# Shaping a minibinder for a DUF4926 protein

The target, a bacterial DUF4926 domain-containing protein: MNTINELDAVALTCDQPEHGLVRGDVGTAVLVHGNGEAFEVEFVGYDGHTVALLTLERSQVRSLHTHDIPHARELQAAS

The starting design, a 90-residue minibinder: SPPSKKETMAFVKANMKIAAAITKEFKAFLKTTNDIDEAMDFFDKLQDEKYAEARKKFPGFEETIEELKKAMRRHYKRIAERAKEARAAQ

Modelled complex:
Amino acid sequence: MNTINELDAVALTCDQPEHGLVRGDVGTAVLVHGNGEAFEVEFVGYDGHTVALLTLERSQVRSLHTHDIPHARELQAAS
Amino acid sequence: SPPSKKETMAFVKANMKIAAAITKEFKAFLKTTNDIDEAMDFFDKLQDEKYAEARKKFPGFEETIEELKKAMRRHYKRIAERAKEARAAQ
């Protein structure tokens, strides 16, 4: 397993429907609990607005790789 | 000495419940006010109340709790600002 450090980008390994997030959404690990057992992860849209600040266990995130292809996903408007 | 993996995960799971309760109660309060200063005063009091038991139960996590409180405060201030903007746009 790759070590996730503070300020690393991480991707969700599962959906977070209560927050409108899906597997593959990318956030920033802003706090590392213990030896990387869990993280506080901030998800920010390209408009600079914070979407969510979640406590995620290590299994709920993965490191990004240099060969990952960037992907844009548009959040649905609440209407 | 650093907390064990078991202690860390127990704290993390407790914090998930605390954060969920704070989110629910703060969003309900935001329906009653457009005043950001009032909202953040309520938020600060709510945080202190919700973390009181966790400080007693997890004495090795006081610094972590303070870091979490700061990050949550920044996040929920943005939520309060967005709620005010949304009501002004109606």

The target's site spans strands and nearby loops. The strands carry nonpolar Val30, Leu31, Ala38, Ala52 and Leu53, polar His33 and Thr55, and acidic Glu37, Glu40, Glu42 and Glu57. The loops add His19, Gly34, Gly48, His49 and Thr50.

Every structure and effect on binding here is a computer prediction, not a measurement. Each variant alters the best design so far, and its changes carry forward only if it does better. Changed residues always belong to the binder.

## Leucine in place of Phe11, glutamine in place of Arg82

Does this variant hold the target more tightly? Seemingly yes: predicted binding improves, and both changes are kept. The starting design cannot be placed reliably on the target, but this one can. Gln82, in helix 3, rests against the target's His49 and hydrogen-bonds to its Thr50 backbone. Leu11, in helix 1, makes no consistent contact, though it could contribute indirectly.

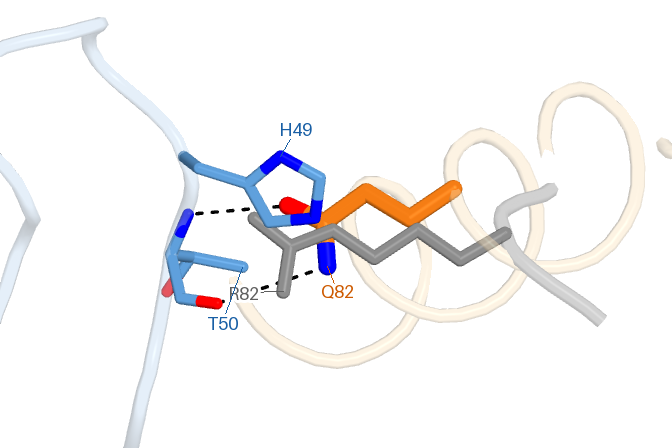
Glutamine (orange) in place of Arg82 (gray), with the target's His49 and Thr50 (blue). The close-ups each come from a single predicted structure, whose polar contacts are dashed; only those that persist from model to model count as bonds in the text.

## Lysine in place of Glu67, phenylalanine in place of Gln82

Do these helix 3 changes help or harm binding? They are predicted to harm it, and the binder's placement becomes uncertain. Glu67 only grazes the target's Leu31, while phenylalanine cannot reproduce glutamine's hydrogen bond to target Thr50. That loss may matter, but so may the charge reversal.

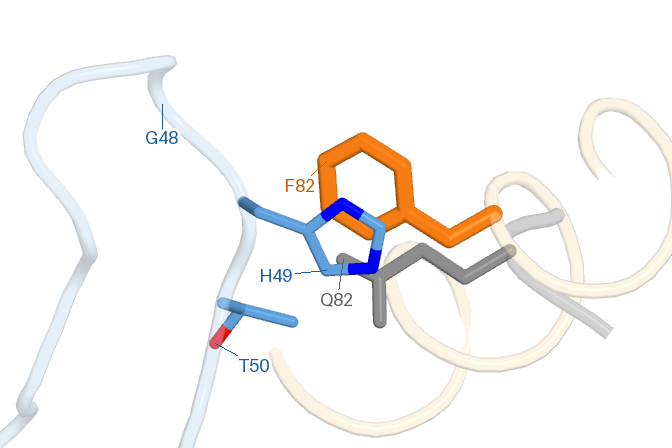
Phenylalanine in place of Gln82, overlaid on the earlier design's pose, with target Gly48, His49 and Thr50.

## Methionine in place of Leu68

Does this change gain affinity? No, predicted affinity falls sharply. Leu68, in helix 3, nestles against the target's Leu31, His33 and Glu40; with methionine, no dependable complex emerges. Both are nonpolar, so leucine's branched shape probably matters.

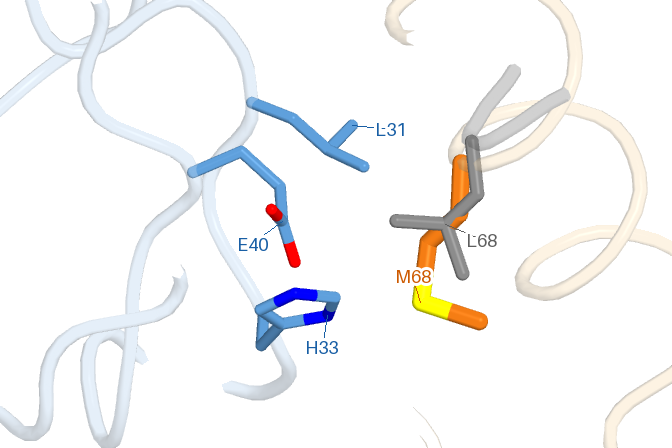
Methionine in place of Leu68, with target Leu31, His33 and Glu40.

## Isoleucine in place of Ala71

Does this variant grip more tightly? Seemingly yes, by a large predicted margin, and the change is kept. Alanine, in helix 3, scarcely reaches the target's Leu53, whereas isoleucine lies against Val30, Leu31 and Leu53 together. Shielding this nonpolar patch from water is the likely benefit.

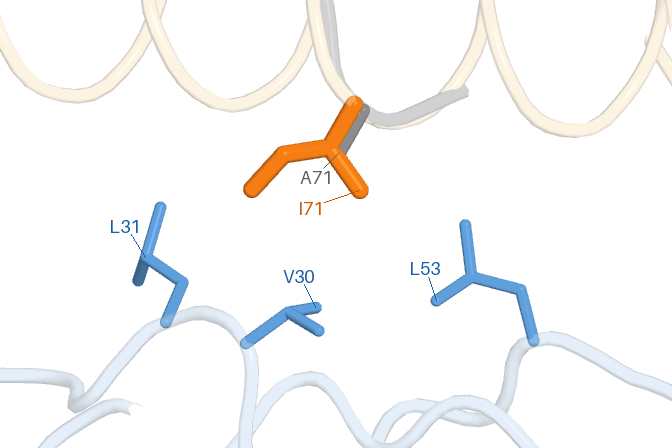
Isoleucine in place of Ala71, with target Val30, Leu31 and Leu53.

## Phenylalanine in place of Ile71, glutamate in place of Gln82

Does this pair help or harm? It harms predicted binding greatly. Phenylalanine keeps the target's Val30 and Leu31 but loses Leu53. Glutamate hydrogen-bonds to target His49 but gives up the Thr50 backbone bond. Either an ill-fitting ring or the missing amide could be responsible.

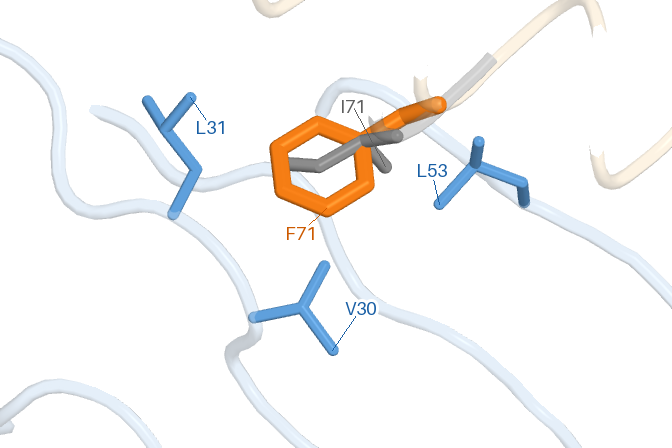
Phenylalanine in place of Ile71, with target Val30, Leu31 and Leu53.

## Glutamine in place of Thr8, asparagine in place of Leu68

Do these changes raise affinity? No, computed affinity drops steeply, and the binder has no clear placement. Beforehand, Thr8 in helix 1 and Leu68 both lean on the target's His33. Polar asparagine probably replaces leucine poorly beside target Leu31, although Gln8 may share the blame.

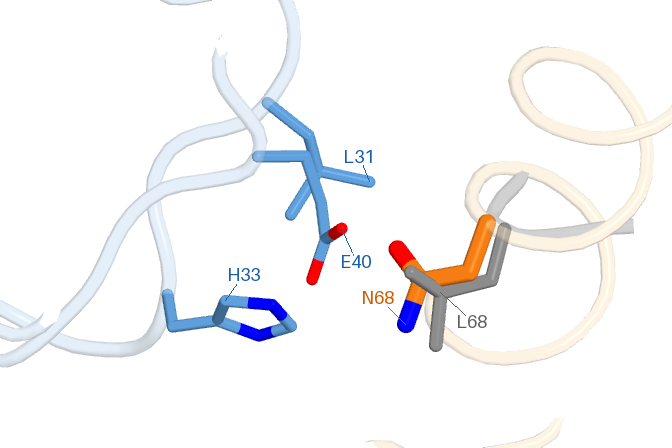
Asparagine in place of Leu68, overlaid on the earlier design's pose, with target Leu31, His33 and Glu40.

## Arginine in place of Gln82

Does restoring the starting residue tighten the hold? Seemingly not; the predicted grip loosens. Arginine still meets the target's His49 but lacks the bond to its Thr50 backbone. Made alone, this change shows glutamine's own advantage, plausibly an amide at the right distance for that bond.

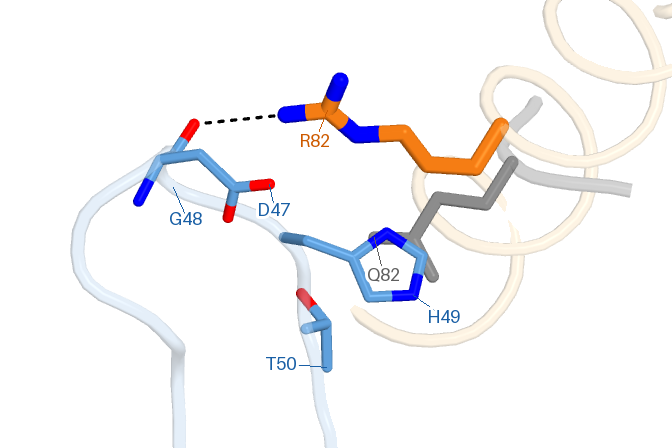
Arginine in place of Gln82, with target Asp47, Gly48, His49 and Thr50.

## Lysine in place of His75

Does lysine help or harm here? It harms modelled binding severely. His75, in helix 3, covers the target's Thr50, Ala52 and Leu53, while lysine retains only Leu53. New contacts, from binder Met9 to target Ala38 and binder Arg78 to target Thr50, do not compensate. A compact ring seems to suit this surface better than a flexible, charged chain.

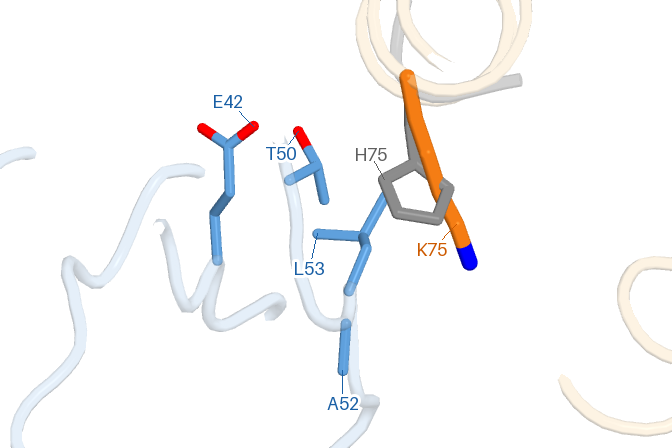
Lysine in place of His75, with target Glu42, Thr50, Ala52 and Leu53.

## Histidine in place of Asn15

Is this a gain in affinity? Yes, predicted affinity improves, and histidine is kept. Asn15, in helix 1, only brushes the target's Glu40 and Thr55. Histidine hydrogen-bonds to both and rests on Thr55. Its longer reach probably explains the gain, despite a lost contact between binder Glu67 and target Leu31.

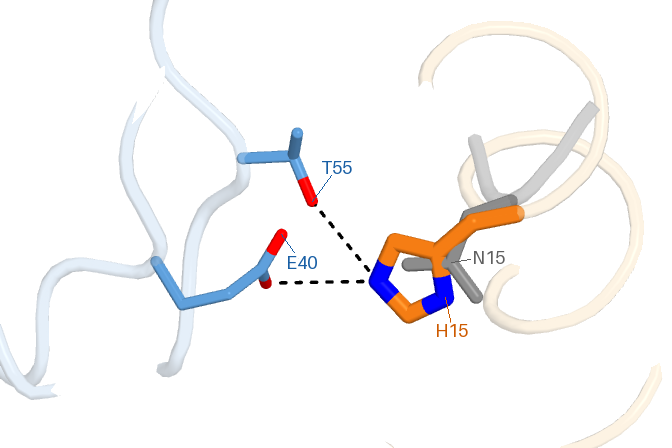
Histidine in place of Asn15, with target Glu40 and Thr55.

## Tryptophan in place of Ile71, asparagine in place of Gln82

Does this variant hold on more firmly? Seemingly not; its predicted grip is far looser. Tryptophan meets only Val30 of the target's nonpolar patch. Asparagine keeps target His49 but loses Thr50, which also parts from binder Arg78 and Ile79. One replacement may be too bulky and the other too short.

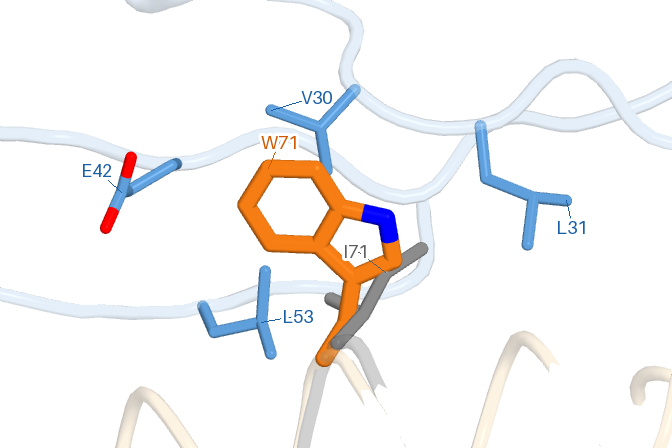
Tryptophan in place of Ile71, with target Val30, Leu31, Glu42 and Leu53.

## Aspartate in place of Thr8

Does aspartate help or harm? It harms predicted binding. Position 8 trades the target's His33 for Gly34 and brings a negative charge near target Glu37, which loses contact with binder Met9. Binder Glu67 also sits near target Glu6. Repulsion and lost packing are both plausible causes.

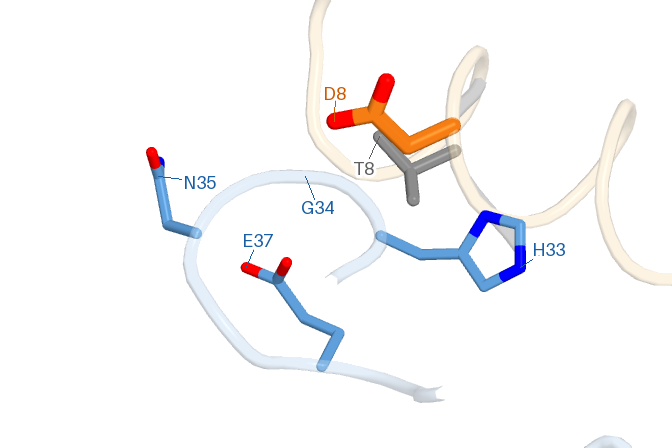
Aspartate in place of Thr8, with target His33, Gly34, Asn35 and Glu37.

## Methionine in place of Leu68, valine in place of Ile79

Does this pair increase affinity? No, it reduces computed affinity. Of leucine's three target partners, methionine retains only His33. In the same helix, valine hardly reaches target Thr50, where the longer isoleucine sits snugly. Both changes thin the packing, so both may contribute.

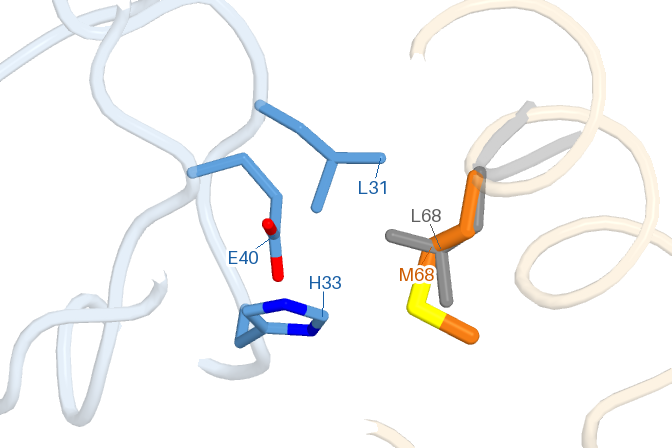
Methionine in place of Leu68, with target Leu31, His33 and Glu40.

## Asparagine in place of Lys13, leucine in place of Ile71

Does this variant cling more tightly? Seemingly not; its predicted grip stays similar, and neither change is kept. Asparagine forfeits a salt bridge from helix 1 to the target's Glu57. Leucine keeps target Val30 and Leu53 while exchanging Leu31 for Glu40. Both changes may be tolerated, or their effects may cancel.

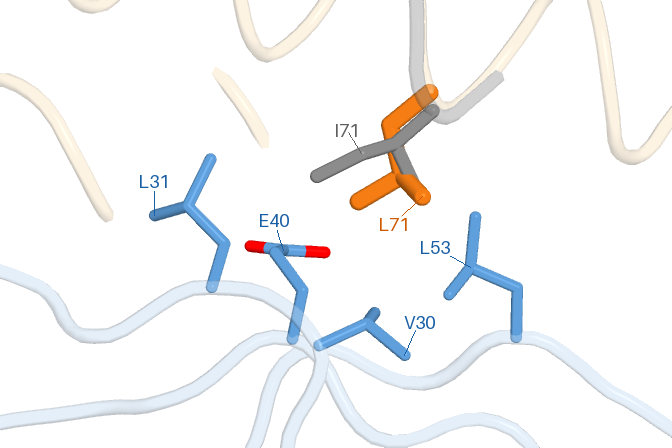
Leucine in place of Ile71, with target Val30, Leu31, Glu40 and Leu53.

## Glutamate in place of Val12

Does glutamate help or harm here? It harms predicted binding badly, leaving no trustworthy placement. Val12, in helix 1, fits against the target's His33 and Ala38. A longer, charged side chain is probably costly to bury there, especially on an acidic surface.

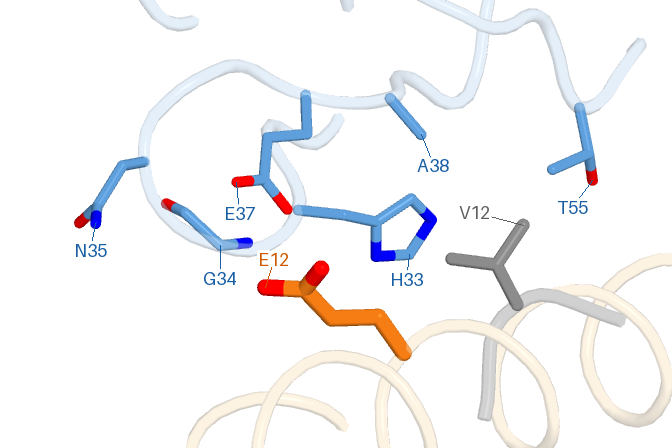
Glutamate in place of Val12, with target His33, Gly34, Asn35, Glu37, Ala38 and Thr55.

## Serine in place of Leu68, histidine in place of Arg78

Do these changes add affinity? No, modelled affinity is much lower. Little serine merely skims the target's Leu31 and His33. His78, in helix 3, still touches target Thr50 but lacks arginine's salt bridge to target Glu42. Packing and charge pairing suffer together, so their costs cannot be separated.

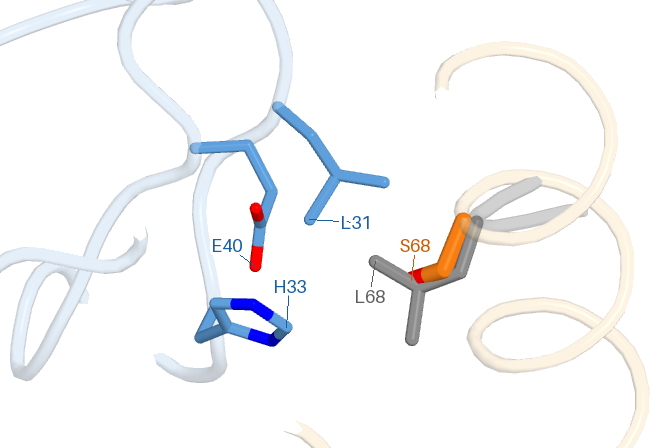
Serine in place of Leu68, with target Leu31, His33 and Glu40.

## Isoleucine in place of both Leu68 and Gln82

Is this variant's hold tighter? Seemingly not; it is predicted to loosen. Ile68 keeps only the target's His33, perhaps because it branches closer to the backbone than leucine. Ile82 touches target His49, but its side chain cannot hydrogen-bond. Target Thr50 also loses contact with binder Arg78 and Ile79.

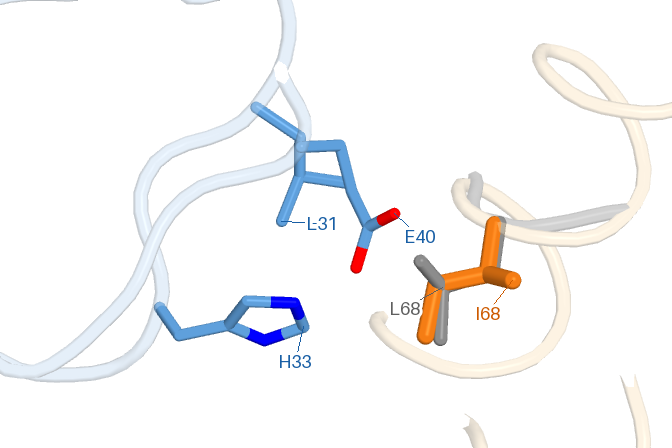
Isoleucine in place of Leu68, with target Leu31, His33 and Glu40.

## Tyrosine in place of Thr8, methionine in place of Glu67

Do these changes help or harm? They harm computed binding greatly. Tyrosine lies on the target's Gly34 instead of His33, while position 67 grazes target Leu31 as before. The ring may be too large for threonine's spot, but the contacts do not explain so big a drop.

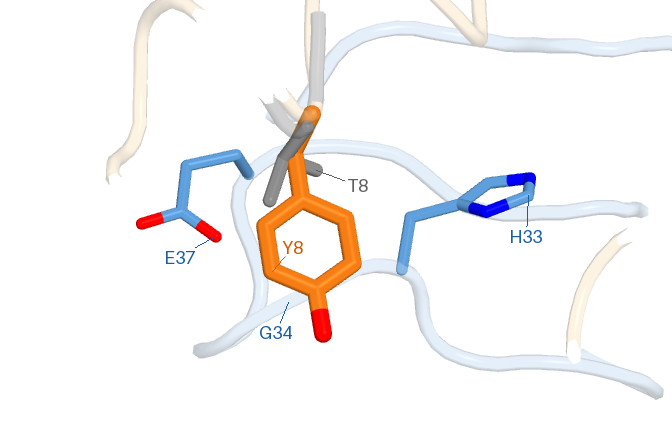
Tyrosine in place of Thr8, with target His33, Gly34 and Glu37.

## Glutamine in place of His15, glutamate in place of Thr23

Does this pair gain affinity? Yes, predicted affinity improves, and both changes are kept. Gln15 stays against the target's Thr55 but loses histidine's hydrogen bonds to it and Glu40. Further along helix 1, Glu23 hydrogen-bonds to target His19, where threonine has no lasting contact. The new bond may outweigh those lost, but neither change is tested alone.

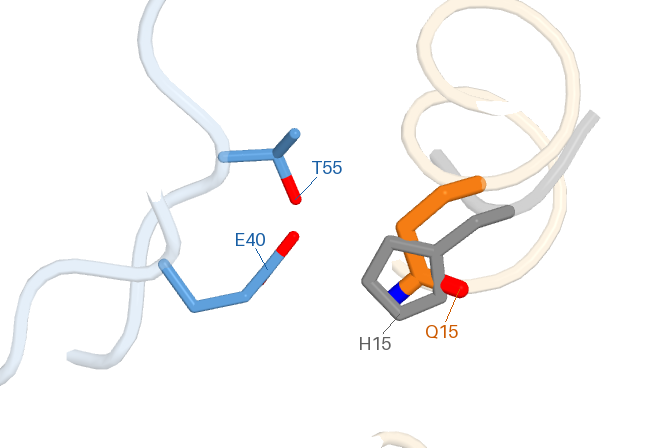
Glutamine in place of His15, with target Glu40 and Thr55.

## The best design overall

The resulting sequence: SPPSKKETMALVKAQMKIAAAIEKEFKAFLKTTNDIDEAMDFFDKLQDEKYAEARKKFPGFEETIEELKKIMRRHYKRIAEQAKEARAAQ

It differs from the start by Leu11, Gln15, Glu23, Ile71 and Gln82. It is predicted to bind far better, through a confidently modelled interface formed by helices 1 and 3.

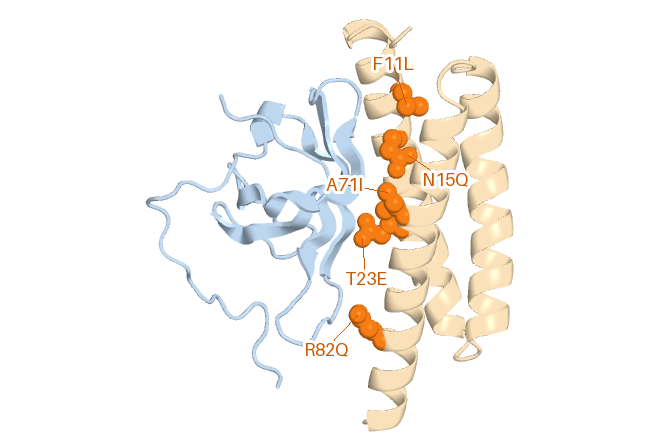
The whole final complex, with the target pale blue, the binder pale orange and side chains that differ from the start as orange spheres.

## What this target wants from a binder

The predictions favor medium-sized, branched nonpolar side chains on helix 3: leucine at 68 against the target's Leu31, His33 and Glu40, and isoleucine, or possibly leucine, at 71 on the patch around target Val30 and Leu53. They also favor histidine at 75, covering target Thr50, Ala52 and Leu53, and glutamine at 82, bonding to the Thr50 backbone. On helix 1, small, uncharged Thr8 and Val12 suit the surface around target His33.

Polar contacts surround this core. Binder Arg74 and Arg78 pair with target Glu42, while the bridge from binder Lys13 to target Glu57 may be dispensable. Gln15 and Glu23 are favored as a pair, meeting the target's Thr55 and His19.

The predictions argue against acidic residues at 8 or 12, lysine at 75, arginine at 82 and methionine at 68. Other replacements at 68 and 82, and aromatic rings at 8 or 71, also look best avoided, although that evidence comes only from paired changes.